# Editing a minibinder against archaeal ribonuclease P protein component 1

The target was archaeal ribonuclease P protein component 1, a subunit of the enzyme that trims the 5′ ends of precursor tRNAs. Its binding site spanned a set of strands, the N-terminal region and a short helix near the C-terminus.

Target sequence: MITSENIVAHELIGLETKIVNSSNNQILGLTGIIVDETKSMFVIKTTTGFKKIPKKENHWKFFVQNQDVILFGSDLCKRSFDRVRLKF

Starting binder, 82 residues: MSRRERLERRKRRALRGILREGLRIADDPAFMGFLRGLREAEQYLKFEELERAYREFAPGQPPRVRREIERFYERGKRVFAQ

Computed backbone of the complex, before any changes:
Amino acid sequence: MITSENIVAHELIGLETKIVNSSNNQILGLTGIIVDETKSMFVIKTTTGFKKIPKKENHWKFFVQNQDVILFGSDLCKRSFDRVRLKF
Amino acid sequence: MSRRERLERRKRRALRGILREGLRIADDPAFMGFLRGLREAEQYLKFEELERAYREFAPGQPPRVRREIERFYERGKRVFAQ
Repeated sequence: MITSENIVAHELIGLETKIVNSSNNQILGLTGIIVDETKSMFVIKTTTGFKKIPKKENHWKFFVQNQDVILFGSDLCKRSFDRVRLKF
Repeated sequence: MSRRERLERRKRRALRGILREGLRIADDPAFMGFLRGLREAEQYLKFEELERAYREFAPGQPPRVRREIERFYERGKRVFAQ
């Protein structure tokens, strides 16, 4: 079960996310589904297409168990293989 | 790295590839529901999660949607059979 405590070690592909803090106002408020992840980037499926966005300089809101969880992109800068754990 | 760890890494990579492909093309709620279950199967490396998602989301769908779910289910099933 994904929770606010284990989300940093959970598979994020397939989750909806929203950028809620960014120095780039062109992407602030952007919402979509994560379809791919590299060490430094998410690929987001949005209503206007696929966007490749750096994790680091952004704060990412997730919607899990009917609650909002905000993760700092700097905490997510690992490859999915290195970040996802079977145990939390 | 142990042989078990290499096998698990290979399975996770394969399942993630299937999930990634499905998410790029999905536009049907039932298929999205199945893909969420595929994500759980990948997260925990458990065939039971994949099978549960198939049983939950494939029945009662139009043939096009059912066949697409079935196609991705069969691909995932092959990964777990390794």

All structures and effects on binding described here are computed estimates, and none was measured.

In the starting model, binder helix 1 laid L19 and L23 against target I13, with R16 and R20 forming salt bridges to target E11 and D36, respectively. Binder helix 2 gathered R39, E42 and Q43 around target E11, while its Y44 hydrogen-bonded to the backbone of target M1. Every edit was made to the binder, on the running best of the time.

## Trial 1: R16Q and A26E

With R16Q and A26E, predicted affinity fell steeply, and the starting design remained the running best. In helix 1, R16 had paired with target E11, lain against I13 and hydrogen-bonded to S80. In the following loop, A26 had made a backbone hydrogen bond to target K45. The variant could not be placed reliably. Glutamine cannot keep a salt bridge, but either edit could have caused the loss.

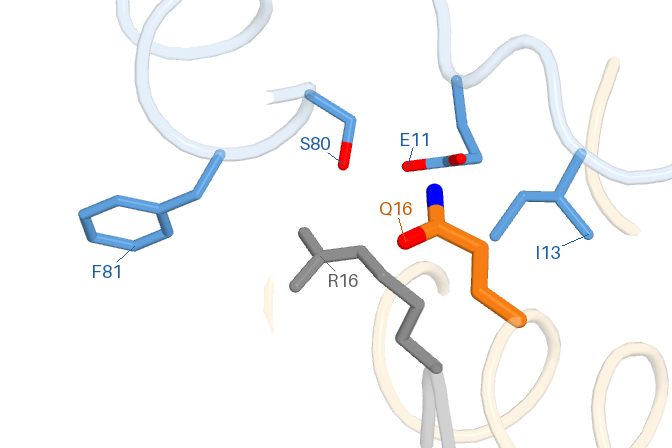
R16Q near target E11, I13, S80 and F81, with the old side chain in gray, the new one in orange and target residues in blue. Only one of the repeated predictions is pictured each time, with dashes for its possible hydrogen bonds; the text goes by what most predictions agree on, which may be fewer bonds.

## Trial 2: R39M and Q43D

The R39M, Q43D variant was a much weaker predicted binder than the running best. In helix 2, R39 had rested on target E11 and L15, while Q43 touched target H10 and hydrogen-bonded to the backbones of E11 and R85. No dependable pose emerged. Removing a positive charge and adding a negative one beside target E11 was plausibly costly, though the edits' shares were not separated.

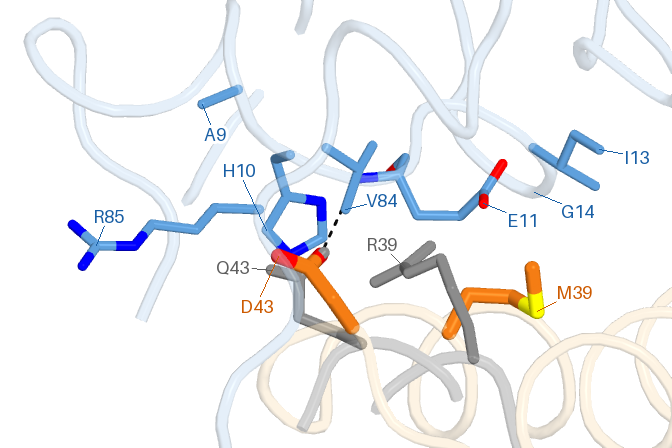
R39M and Q43D near target H10, E11, I13 and R85.

## Trial 3: R24F

The computed effect of R24F on binding was unfavorable. At the end of helix 1, R24 had leaned on target F50 and made a backbone hydrogen bond to target K45. Phenylalanine could in principle do both, and the variant's placement was uncertain, so the contacts did not explain the loss.

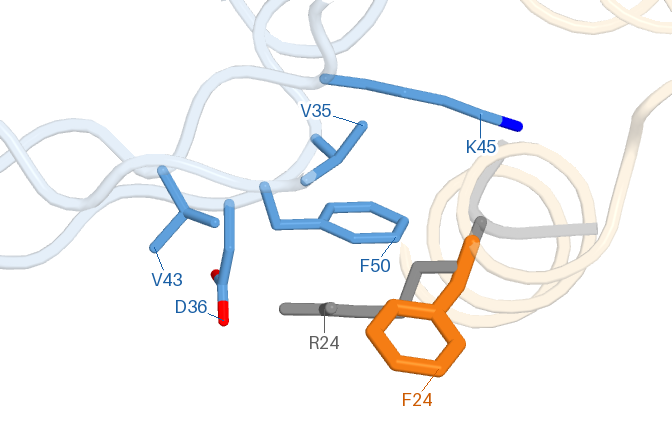
R24F near target V35, D36, V43, K45 and F50.

## Trial 4: R24E

When the binder carried R24E, its expected affinity dropped sharply. Glutamate offers less surface than arginine to lay against target F50, and it would bring a negative charge near target D36. Repulsion was a reasonable suspicion, although there was no trustworthy pose to check it against.

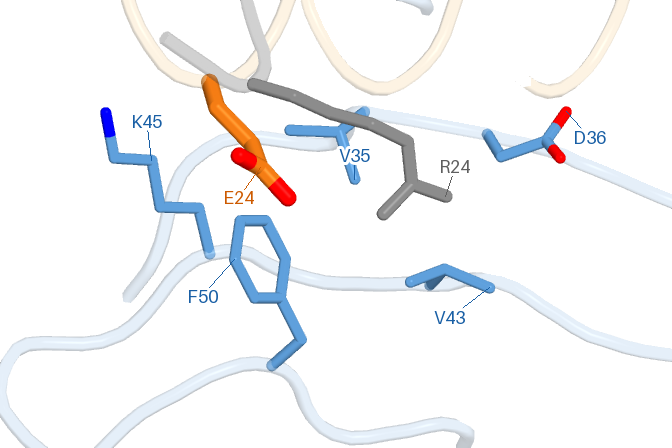
R24E near target V35, D36, V43, K45 and F50.

## Trial 5: L23V and A26L

Set against the running best, the L23V, A26L variant was modelled as a far weaker binder. L23, in helix 1, had covered target I13, G14 and V35, and both edited residues had made backbone hydrogen bonds to target K45. The variant found no convincing position. Valine is shorter and less suited to a helix, so it may have left that nonpolar patch poorly covered, but it was not tested apart from the loop edit.

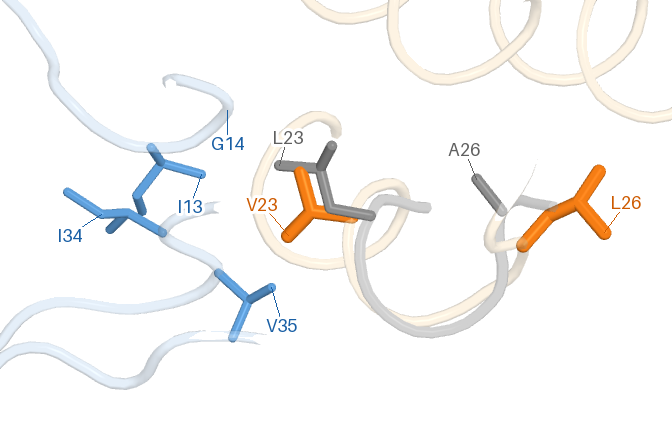
L23V and A26L, with target I13, G14, I34 and V35.

## Trial 6: R16M and E42K

Together, R16M and E42K had an unfavorable predicted effect. Binder E42 had sat against target E11, like charge beside like charge, which lysine might have relieved. Methionine at position 16, however, could make neither arginine's salt bridge to target E11 nor its hydrogen bond to S80. With the complex poorly defined, the two effects could not be disentangled.

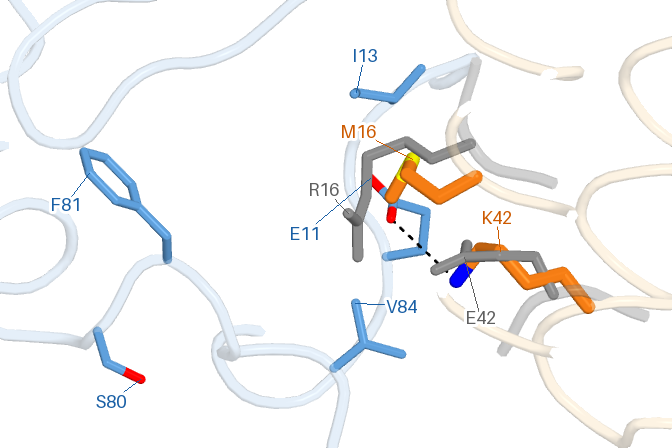
R16M and E42K near target E11, I13, S80, F81 and V84.

## Trial 7: I25W

With I25W, predicted affinity held about steady, and the edit was not kept. I25, in helix 1, had only grazed target K45, and tryptophan made no lasting contact. Elsewhere, binder R20 gained packing on target I13, and binder E40 and Q43 gained hydrogen bonds to the target backbone at M1 and A9, respectively, while binder R12 left target L86. Position 25 seemed too peripheral for the extra bulk to matter.

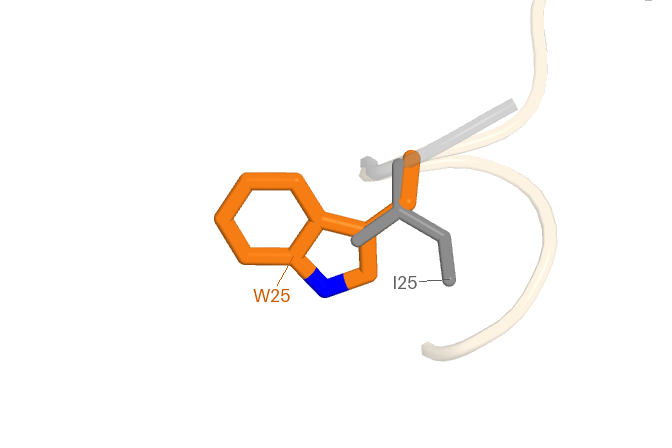
I25W, with no target residue near enough to be drawn.

## Trial 8: L23D and Q43M

The L23D, Q43M variant was computed to bind far more weakly than the running best, and its docking was unresolved. Aspartate would put a charge on the nonpolar patch around target I13 and V35. Methionine would give up the amide with which Q43 could hydrogen-bond to the target backbone. Either change might have accounted for the result.

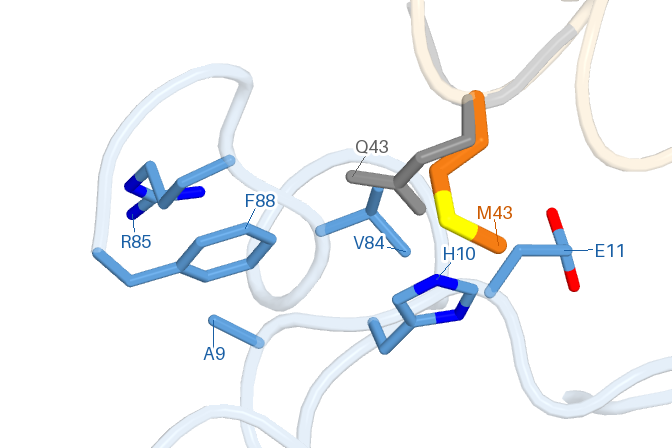
Q43M near target A9, H10, E11 and R85, with the variant laid onto the earlier design's pose.

## Trial 9: F72R

The modelled effect of F72R was strongly unfavorable. F72, in helix 4, had made no persistent contact with the target, so the interface offered no explanation for the variant's lack of a reliable pose. Replacing an aromatic ring with a charged side chain may have disturbed the binder's own packing.

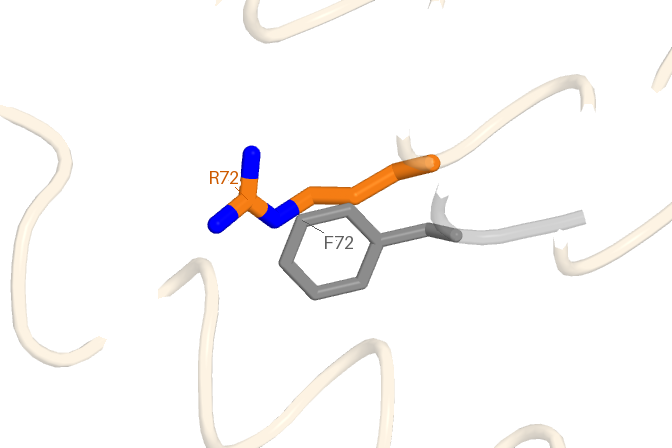
F72R, with no target residue within drawing range.

## Trial 10: R39E and Q43M

Once the binder carried R39E and Q43M, its predicted affinity plunged, leaving the starting design as the running best. No credible complex was obtained. The charge reversal at position 39 would set an acid against target E11, while methionine at 43 could not replace glutamine's hydrogen bonds to the target backbone at E11 and R85. Both were plausible costs, and neither was isolated.

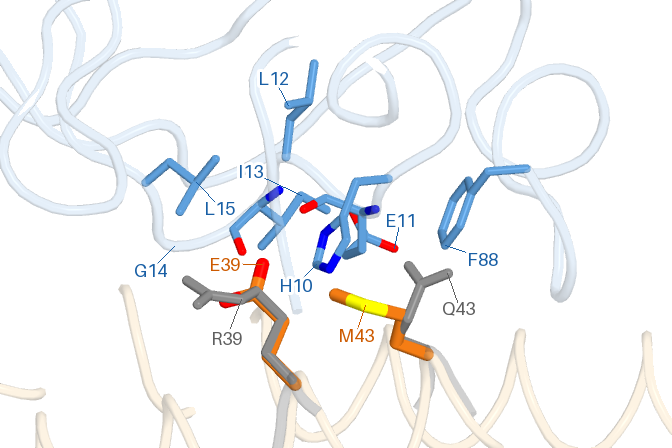
R39E and Q43M near target H10, E11, G14 and L15, with the variant laid onto the earlier design's pose.

## Trial 11: E42L

The E42L variant was a much stronger predicted binder and became the running best. Glutamate had pressed its negative charge close to target E11, and leucine packed on the same residue without that charge. Nearby, binder R39 gained a hydrogen bond to the backbone of target E11 and a contact with G14. The likely reading was that leucine relieved repulsion while offering a nonpolar surface to the aliphatic part of target E11.

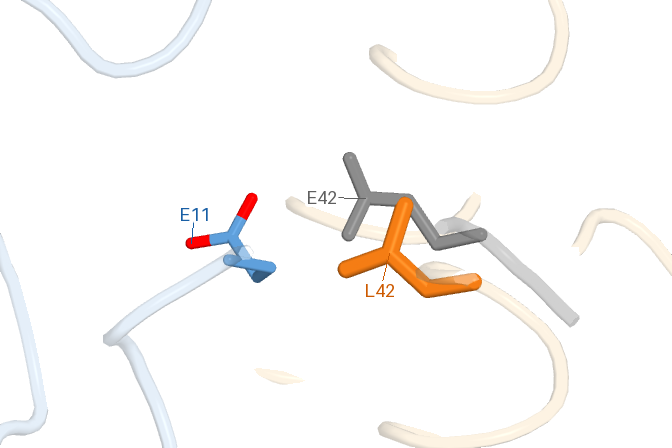
E42L beside target E11.

## Trial 12: L42K

The predicted effect of L42K was unfavorable, so leucine stayed. Lysine still lay against target E11 and added a salt bridge to it, and binder R16 gained polar contacts with target D36 and E37. Binder R39, however, traded its newly won contacts for a hydrogen bond to the backbone of target G14. That rearrangement, or the cost of stripping water from lysine, may have outweighed the added charge pairing.

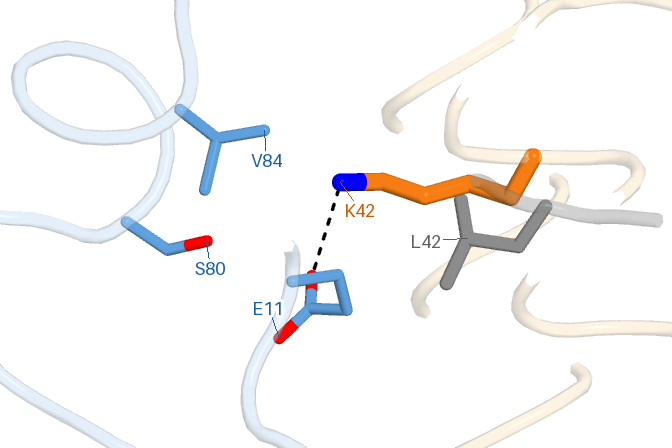
L42K near target E11, S80 and V84.

## Trial 13: A26L

With A26L, expected affinity was essentially unchanged, and alanine was retained. The loop residue lost its backbone hydrogen bond and now only brushed target K45, but binder D27 formed a salt bridge with that lysine. Binder R16 also gained packing on target S80, while binder L23 lost its contact with target I13. These changes may have cancelled out. The tolerance pointed toward L23V as the trouble in trial 5, although the background differed.

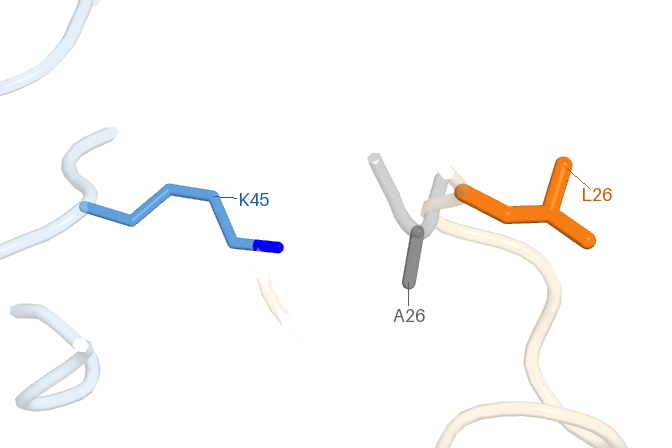
A26L beside target K45.

## Trial 14: R16H

Compared with the running best, the R16H variant was a weaker modelled binder and was dropped. Histidine kept the contact with target I13, touched F81 and hydrogen-bonded to S80, but it lost arginine's packing and salt bridge with target E11. Binder R24 also came away from target F50. Histidine may have been too short to engage target E11 from here.

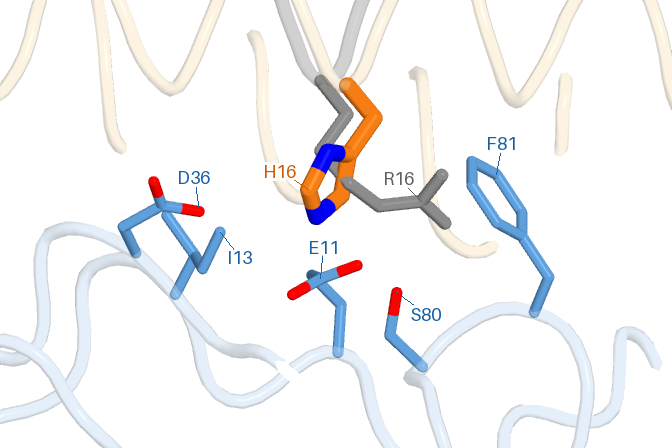
R16H near target E11, I13, D36, S80 and F81.

## Trial 15: R24F and G76A

The computed effect of R24F with G76A was favorable, and both edits joined E42L in the running best. F24 kept the contact with target F50 but gave up the salt bridge that R24 had made to target D36 in this background. Binder R16 gained packing on target S80. Position 76, in helix 4, had no stable target contact before or after, though alanine may have steadied the helix.

R24F alone had lowered predicted binding in trial 3. The difference could therefore have come from G76A, from the presence of L42, or from both.

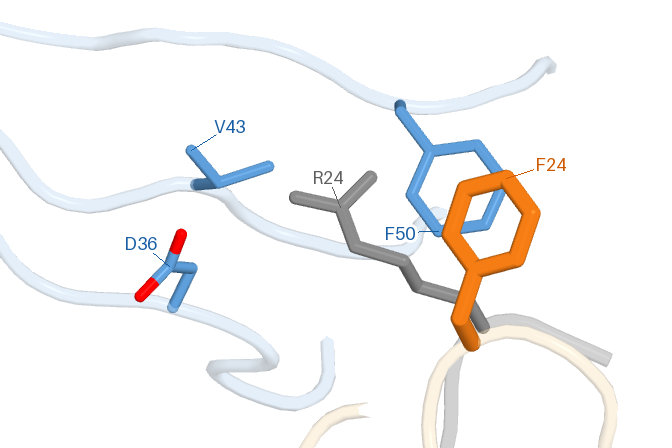
R24F near target D36, V43 and F50.

## Trial 16: R16Y and D28S

With R16Y and D28S, predicted affinity rose, and both edits were kept. In the running best, R16 had made salt bridges to target E11, D36 and E37 and a hydrogen bond to S80. Tyrosine gave these up but packed against target E11, I13 and F81 and hydrogen-bonded to D36 and the backbone of E37. Binder R9 gained a salt bridge to target D82, and binder R13 settled against target F81.

A long aromatic side chain with a polar tip plausibly suited this mixed surface. Loop position 28 made no sustained target contact in either form, but a contribution from D28S could not be excluded.

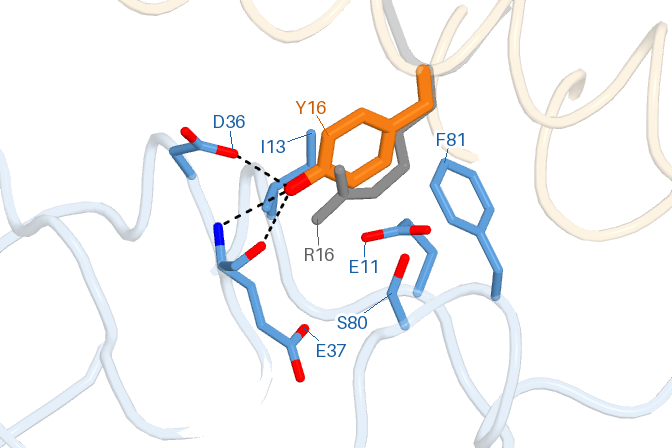
R16Y near target E11, I13, D36, E37, S80 and F81.

## The design with R16Y, R24F, D28S, E42L and G76A

The overall best design combined these five edits. It was predicted to bind far better than the starting design, with a confidently modelled interface.

Final sequence: MSRRERLERRKRRALYGILREGLFIADSPAFMGFLRGLREALQYLKFEELERAYREFAPGQPPRVRREIERFYERAKRVFAQ

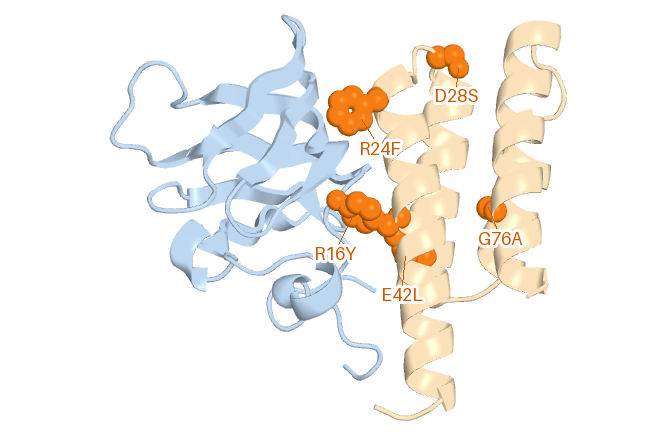
The whole final complex, with the target in pale blue, the binder in pale orange and side chains that differ from the start as orange spheres.

## What this target wants from a binder

On helix 1, the predictions favored leucines at 19 and 23 over target I13, with L23 extending to G14 and V35, and R20 pairing with target D36. Position 16 did best with arginine or tyrosine, long side chains that reached target E11 and I13 while making polar contacts. F24 ended up against target V35, D36, V43 and F50, though its own benefit was unproven.

On helix 2, the clearest preference was for leucine at 42, beside target E11, over either glutamate or lisine's positive charge. The favored designs also retained R39, Q43 and Y44, which hydrogen-bonded to the target's N-terminal backbone, although none of these was edited alone.

The predictions argued against acids at binder positions 24 and 42 and, less certainly because those edits were paired, at 23, 39 and 43. They also favored keeping a full-length leucine at 23 and avoiding arginine in place of F72, even though that residue lay outside the interface.